The target is a DNA-binding helix-turn-helix protein from Rothia.

Target sequence: MENGSAHKDWEHEFGASVAIFSALAHPLRLAIAHHLVERPHSVSELHSCLGISQPLASHHLRILREAHVIEGQQQGRATIYSLKDHHISHIVTDVHAHTKEQS

Starting nanobody, numbered sequentially along the chain: EVQLVESGGGLVQPGGSLRLSCAASGFTLSMYYMSWVRQAPGKGLEWIGVIYGPGSTYYNPSLKSLVTISRDNSKNTLYLQMNSLRAEDTATYYCARIVGYSSSGGGYYSNIWGQGTTVTVSS

Structure prediction before any mutation:
Amino acid sequence: MENGSAHKDWEHEFGASVAIFSALAHPLRLAIAHHLVERPHSVSELHSCLGISQPLASHHLRILREAHVIEGQQQGRATIYSLKDHHISHIVTDVHAHTKEQS
Amino acid sequence: EVQLVESGGGLVQPGGSLRLSCAASGFTLSMYYMSWVRQAPGKGLEWIGVIYGPGSTYYNPSLKSLVTISRDNSKNTLYLQMNSLRAEDTATYYCARIVGYSSSGGGYYSNIWGQGTTVTVSS
Repeated sequence: MENGSAHKDWEHEFGASVAIFSALAHPLRLAIAHHLVERPHSVSELHSCLGISQPLASHHLRILREAHVIEGQQQGRATIYSLKDHHISHIVTDVHAHTKEQS
Repeated sequence: EVQLVESGGGLVQPGGSLRLSCAASGFTLSMYYMSWVRQAPGKGLEWIGVIYGPGSTYYNPSLKSLVTISRDNSKNTLYLQMNSLRAEDTATYYCARIVGYSSSGGGYYSNIWGQGTTVTVSS
């Protein structure tokens, strides 16, 4: 018979999800993700679109990639970044739409 | 000069299989999210699925077991494999390049489409 307390490992169950939300909890990383909702981009395109330095864009892209929010694919001399899948796309667009509906 | 040309349609028996191709020119296919849609005679457009840059796919749940989207980047070509075809799968099939997303709760939309290829499933 199990102990009366539930042995829930919430860190194991939600750890990866928390990592995704932690990676998205930054204005620049949300802006990057929003651009990637529409189509893949290189770091060169993203830093120009966002008006930030390429090293700063690369830093934020690494954080997003390590959390499995985005993937990079080498194409010629450039790495092309895209959202991991449609689930990420929905999270990013739905949270933005939610905040606009509160206005 | 951006073009999408679908091919591979035709007459097929119920239960049969067919692979449609979509040749892209004027742009690099892997730099865009791509989709397949279809339109049965007298009906509206029905979304089939989308393929993302790294190759992951997302399908209309009602069609998921019947279709597979893939691509060959070296040929700049998108594919739609269809299996276990039924009469209700008779339609014109289009590939489309996604160019945006509606922020108001919508989905992907496209402004570049092929001419379509017609699939007829009949005995």

Every structure and binding outcome here is a computed prediction, and none comes from a measurement.

What does T28I, in the nanobody's CDR1, do?

Result: Predicted binding stays about the same. Neither the starting design nor the variant with the more hydrophobic isoleucine can be placed reliably on the target, so there are no contacts to compare. The start remains the baseline, the best design so far.

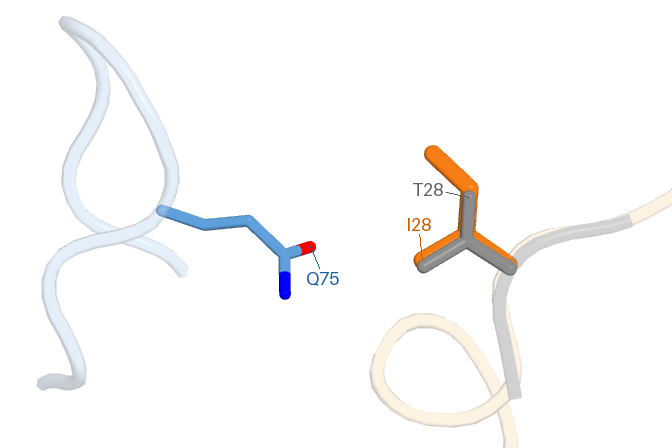
T28I is shown with target Q75, with the old side chain in gray, the new one in orange and the target in blue. These views use one predicted model apiece and draw its polar contacts as dashes; the discussion ignores those that don't recur across predictions.

What happens when P54G and Y58D are made together in CDR2?

Result: The pair is predicted to impair binding and is dropped. Glycine loosens the backbone and aspartate replaces an aromatic ring with a charge, but with both poses uncertain, contacts cannot explain the decline.

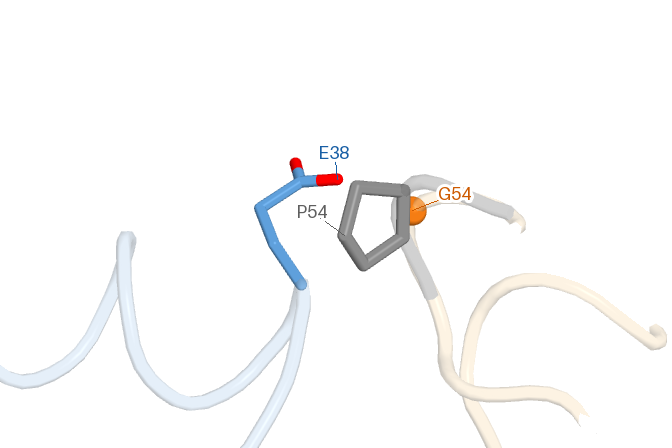
P54G is shown with target E38, the old binder superimposed on the new pose.

How does the nanobody fare with Y32W in CDR1 and Y109R in CDR3?

Result: This step is predicted to improve binding, and both substitutions enter the baseline. A credible pose now emerges, with binder W32 against target R39, while binder R109 makes no consistent contact. A broad indole ring suits packing against arginine, though neither substitution is tested alone.

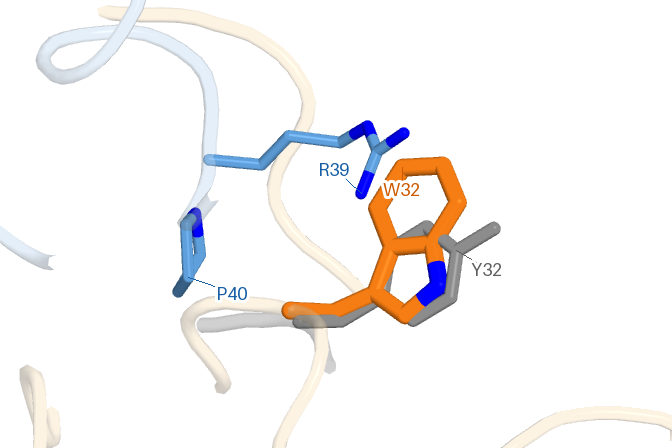
Y32W is shown with target R39 and P40.

What about Y33H in CDR1 with P54Y in CDR2?

Result: A large loss of binding is predicted, so the baseline stands. Binder Y33 normally hydrogen-bonds to the backbone of target L36 and L83 and lies against E38, R39, P40 and S82, while binder P54 touches target E71. The variant has no dependable pose. Histidine may be too short for those bonds, or tyrosine too bulky at 54.

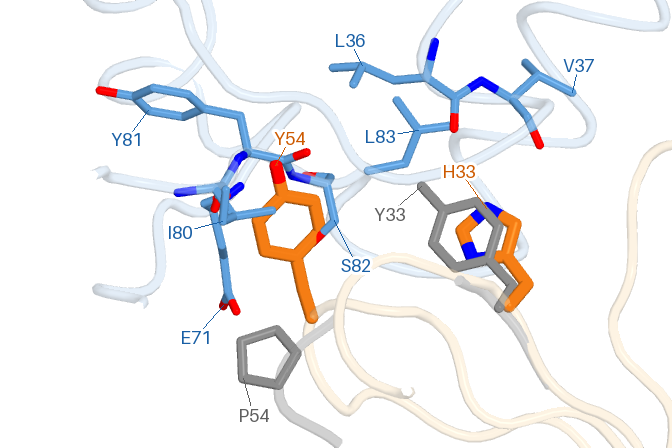
Y33H and P54Y are overlaid on the earlier pose, with target residues including L36, E71 and L83.

How does Y52E, in CDR2, affect the design?

Result: It is predicted to impair binding severely and is set aside. The binder's tyrosine rests against target D85, H86 and S89, whereas the glutamate variant cannot be placed with confidence. Losing the ring probably removes useful packing, and a negative charge beside target D85 may add repulsion.

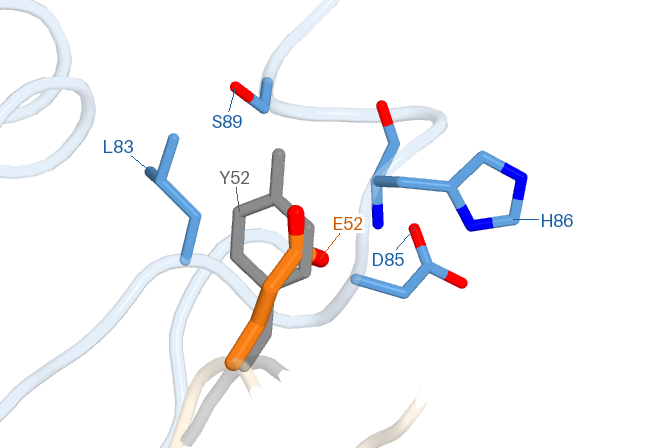
Y52E is shown with target L83, D85, H86 and S89.

What follows from Y33V in CDR1 and S56W in CDR2?

Result: Predicted binding falls sharply, and neither is kept. Valine lacks the hydroxyl and reach that binder Y33 offers the backbone of target L36 and L83. Tryptophan adds bulk where binder S56 hydrogen-bonds to the backbone of target K84. Either could be why the pose becomes uncertain.

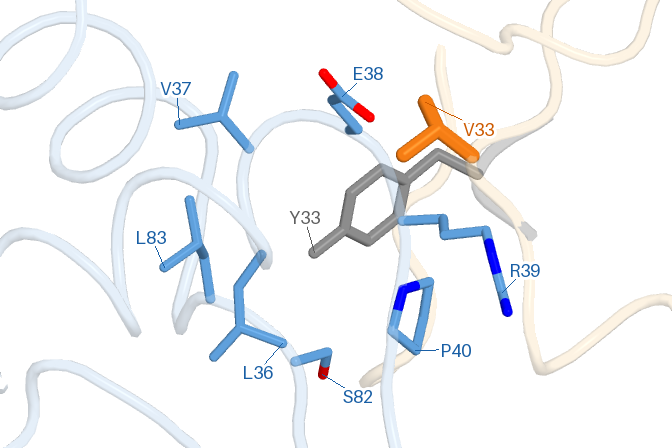
Y33V is overlaid on the earlier pose, with target L36 through P40, S82 and L83.

What does the CDR2 substitution Y58N do?

Result: The change is predicted to impair binding, leaving the baseline as it is. Binder Y58 lies against target H86 and H90, and with asparagine there is no reliable pose. A small amide is probably a poor substitute for an aromatic face beside these histidines.

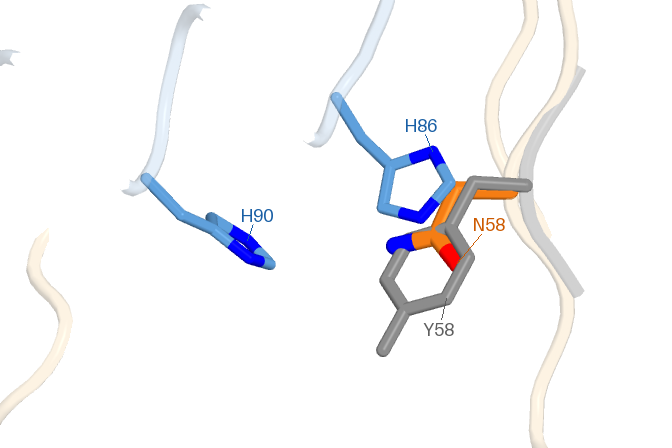
Y58N is shown with target H86 and H90.

How do Y33T in CDR1 and V99L in CDR3 compare with the baseline?

Result: They are predicted to impair binding greatly and are discarded. In the baseline, binder V99 only grazes target E38, while binder Y33 has extensive contacts around target L36, P40 and L83. That makes the short threonine the likelier cause, but the variant's pose is unresolved and leucine may contribute.

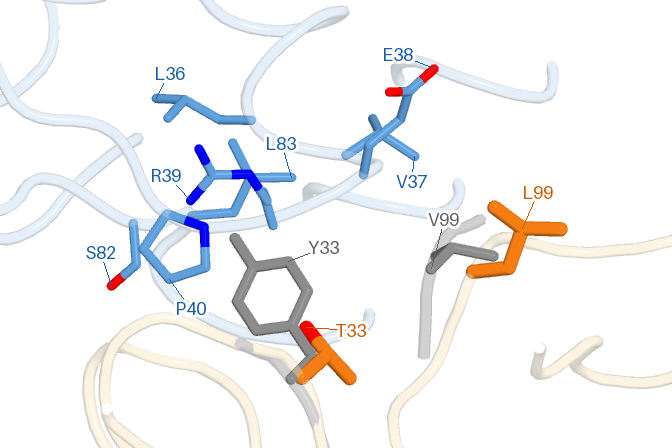
Y33T and V99L are overlaid on the earlier pose, with target L36 through P40, S82 and L83.

What if CDR2 carries both Y52E and Y58V?

Result: Binding is expected to be much weaker, and the baseline holds. The step removes the binder's rings from target D85, H86, S89 and H90, leaving no trustworthy pose. Y52E alone already causes a large predicted loss, so the effect of valine is unclear.

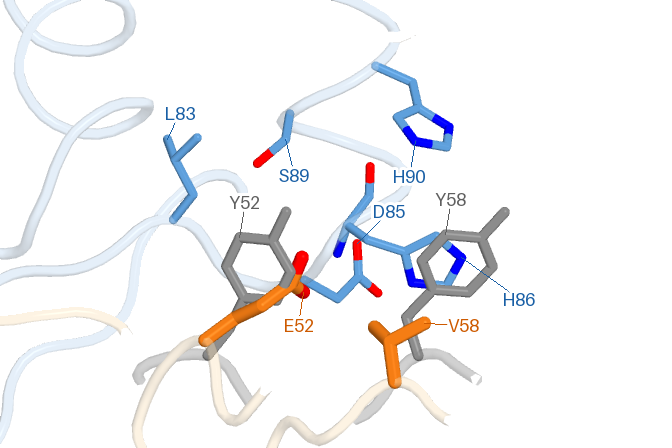
Y52E and Y58V are shown with target L83, D85, H86, S89 and H90.

What do P54G and Y58D do in CDR2 of the current baseline?

Result: Here the pair is predicted to impair binding strongly, and it is dropped again. Binder P54 meets target E71 and binder Y58 meets target H86 and H90, but the variant's contacts are uncertain. Losing the ring at 58 is a plausible cause, given Y58N, although this step cannot separate the substitutions.

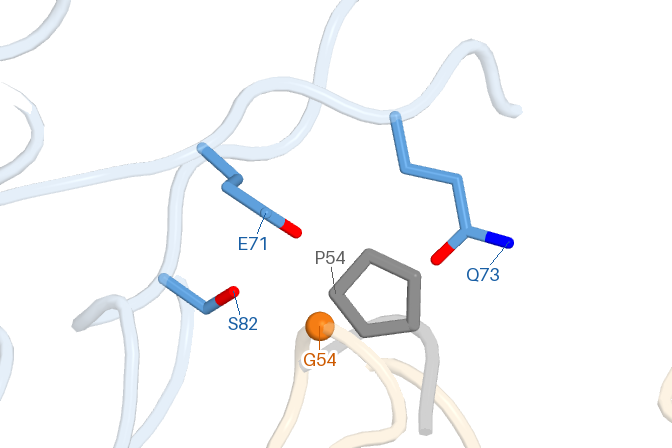
P54G is overlaid on the earlier pose, with target E71, Q73 and S82.

What comes of Y52L in CDR2 with Y101I in CDR3?

Result: The prediction is far weaker binding, so neither goes forward. Binder Y52 covers target D85, H86 and S89, and binder Y101 sits against target H90 and T93. The variant has no settled placement, suggesting that hydrophobicity alone cannot replace tyrosine at one or both sites.

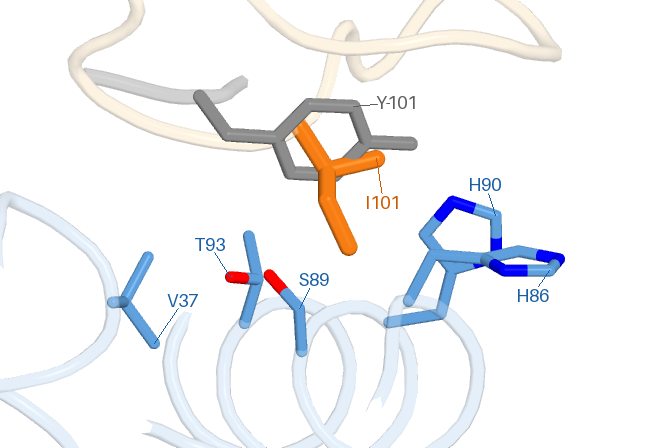
Y101I is shown with target V37, H86, S89, H90 and T93.

And what of Y52S and Y101Q at the same positions?

Result: These too are predicted to impair binding heavily, and the baseline is unchanged. Polar side chains also leave the pose in doubt. Both pairs remove the rings lying along target D85 to T93, which points to lost aromatic packing as a shared cause.

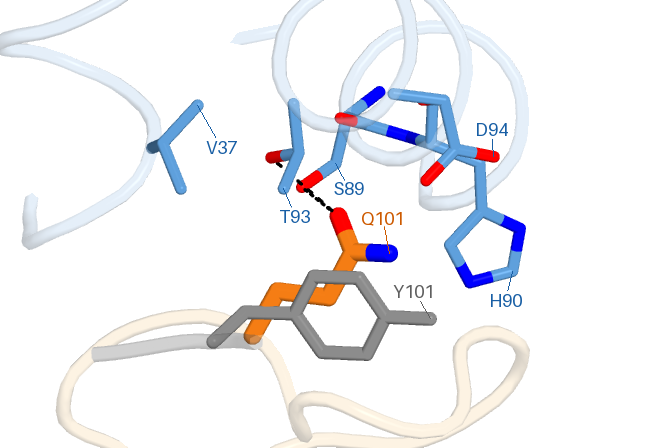
Y101Q is shown with target V37, S89, H90, T93 and D94.

How does the design respond to P54S in CDR2 and Y101W in CDR3?

Result: Predicted binding declines, and the pair is not retained. Serine replaces the proline beside target E71, and tryptophan enlarges the ring beside target H90 and T93. The indole may fit less well, but without a reliable pose the cause stays open.

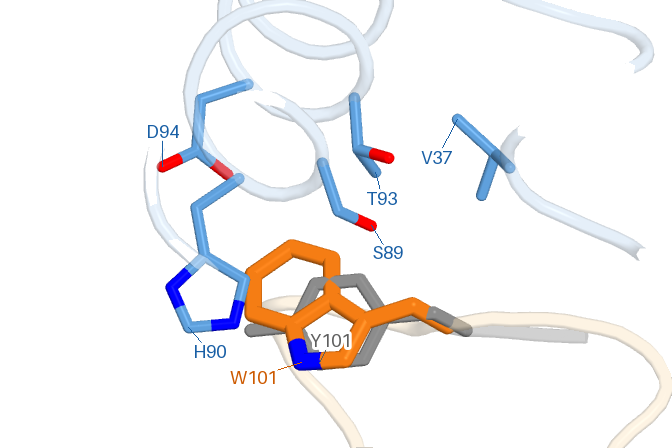
Y101W is shown with target V37, S89, H90, T93 and D94.

What does P54G do by itself in CDR2?

Result: It is predicted to improve binding greatly and joins the baseline. Where proline rests against target E71, glycine hydrogen-bonds to it through the binder's backbone. Glycine has the amide hydrogen and flexibility that proline lacks, which may let the loop settle differently.

Nearby, binder Y52 gains contact with target L83 and trades packing against S89 for a hydrogen bond. Binder Y58 shifts from target H90 to H87, and binder S56 loses its bond to the backbone of target K84. The earlier losses with P54G and Y58D together therefore probably trace to the aspartate.

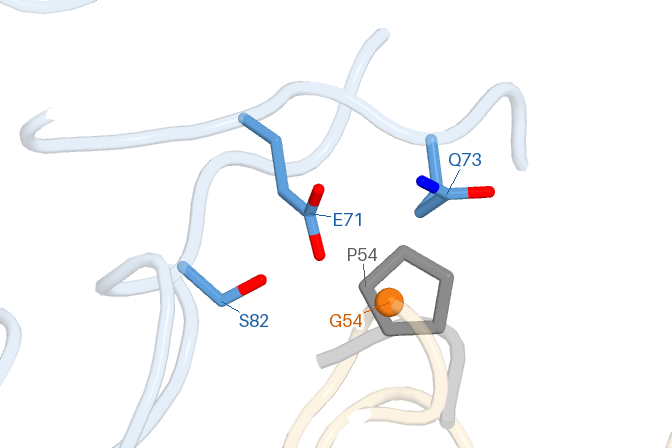
P54G is shown with target E71, Q73 and S82.

What is the effect of I98K in CDR3?

Result: A steep drop in predicted binding rules it out. Binder I98 only brushes target E38, and although lysine offers the opposite charge, the pose becomes unreliable. So slight a contact does not explain the loss. The charge may instead disturb the binder's own loop.

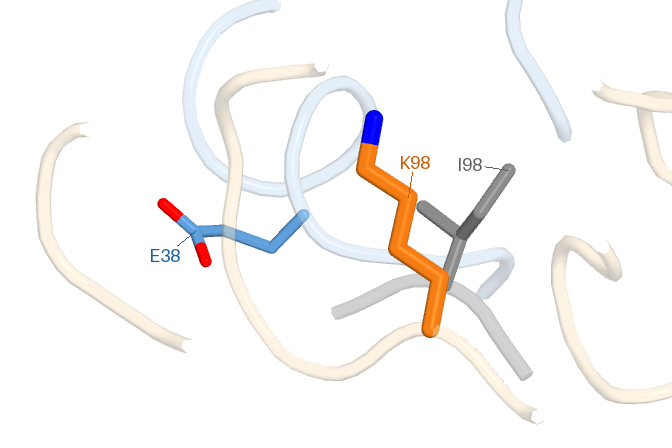
I98K is shown with target E38.

What happens with M31D in CDR1 and G54H in CDR2?

Result: Together they are predicted to impair binding severely, and both are left behind. Binder M31 lies against target Q75 and I80 and bonds through its backbone to target R39, while binder G54 bonds to target E71. The variant cannot be placed reliably. Aspartate may suit the hydrophobic I80 poorly, and histidine may crowd the turn.

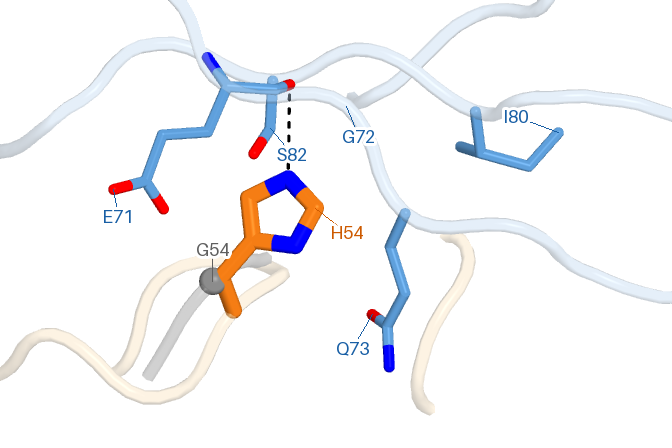
G54H is shown with target E71, G72, Q73, I80 and S82.

How do I98V and S110F, both in CDR3, fare?

Result: They are predicted to improve binding, and the baseline takes both. Binder V98 grazes target E38 just as isoleucine does, and position 110 has no lasting target contact before or after. Elsewhere, binder S103 gains a backbone hydrogen bond to target T93, so the benefit may come indirectly through the shape of CDR3.

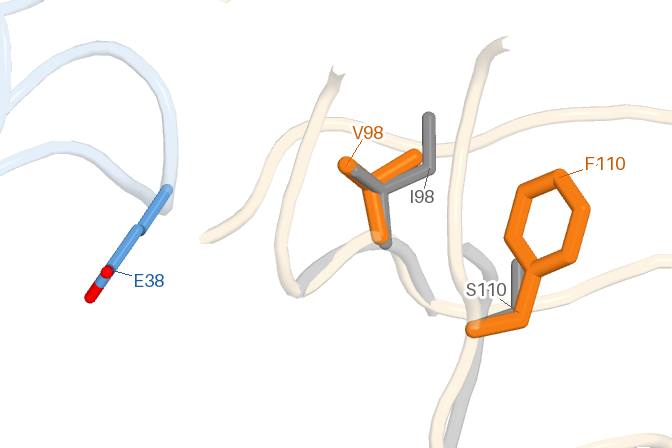
I98V and S110F are shown with target E38.

What about M31Y in CDR1 with S103Y in CDR3?

Result: Modelled binding is much weaker, so the baseline stays. Binder Y31 keeps methionine's contacts with target Q75 and I80. Binder Y103 still touches target H90 but loses serine's packing against D94 and the hydrogen bonds to T93 and D94. This makes position 103 the likelier source of the loss.

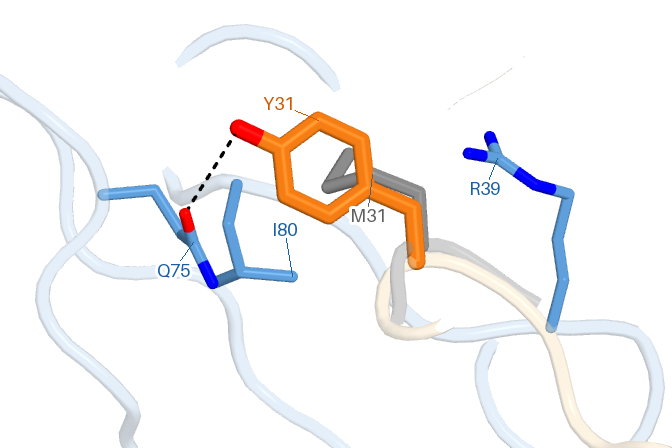
M31Y is shown with target R39, Q75 and I80.

What do Y101W and S103G do together in CDR3?

Result: The step is predicted to impair binding greatly and is not adopted. Binder W101 still lies against target H86 and H90 and reaches T93, but loses tyrosine's contact with S89 and hydrogen bond to H90. Binder G103 merely skims target T93, giving up serine's packing and the bonds to T93 and D94. Lost polar contacts at either position could be responsible.

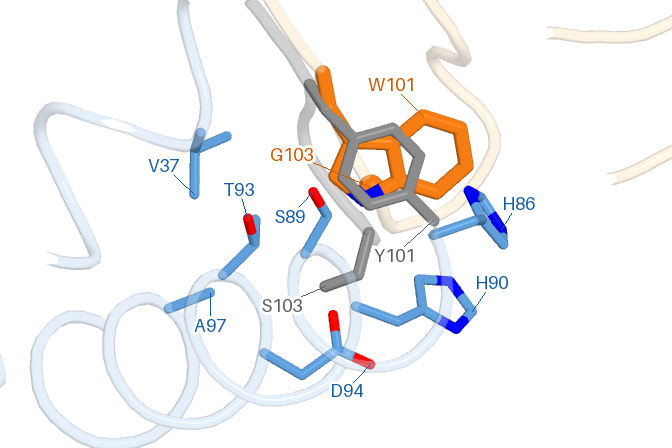
Y101W and S103G are shown with target residues including H86, S89, H90, T93 and D94.

Which design ranks best overall?

It is the one carrying Y32W, P54G, I98V, Y109R and S110F, which has a confidently modelled interface and is predicted to bind far better than the start.

Its sequence: EVQLVESGGGLVQPGGSLRLSCAASGFTLSMWYMSWVRQAPGKGLEWIGVIYGGGSTYYNPSLKSLVTISRDNSKNTLYLQMNSLRAEDTATYYCARVVGYSSSGGGYRFNIWGQGTTVTVSS

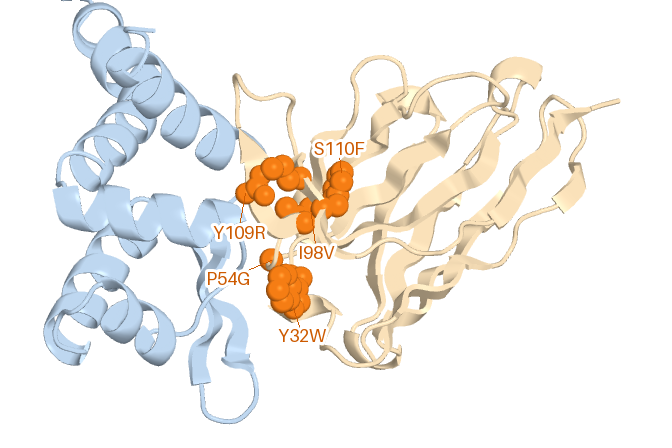
The whole final complex shows the target in pale blue and the binder in pale orange, with side chains that differ from the start as orange spheres.

What does this target want from a binder?

The predictions favor aromatic side chains interspersed with small residues that hydrogen-bond. In CDR1, that means Y33 reaching the backbone of target L36 and L83, and W32 against target R39. Binder S30 bonds to target Q75, and binder M31 covers target Q75 and I80. Along the target helix beginning at H86, the favored design presents tyrosines at 52, 58, 101 and 108. Single substitutions support those at 52 and 58, whereas 33 and 101 are only changed in pairs and 108 is untested.

Small residues are preferred at binder 54, where glycine bonds to target E71, and apparently at 103, where serine bonds to target T93 and D94. Binder V98, R109 and F110 arrive in favorable pairs but make little or no target contact. The predictions argue against replacing the interface tyrosines, placing an acidic side chain beside target D85, or putting lysine at binder position 98.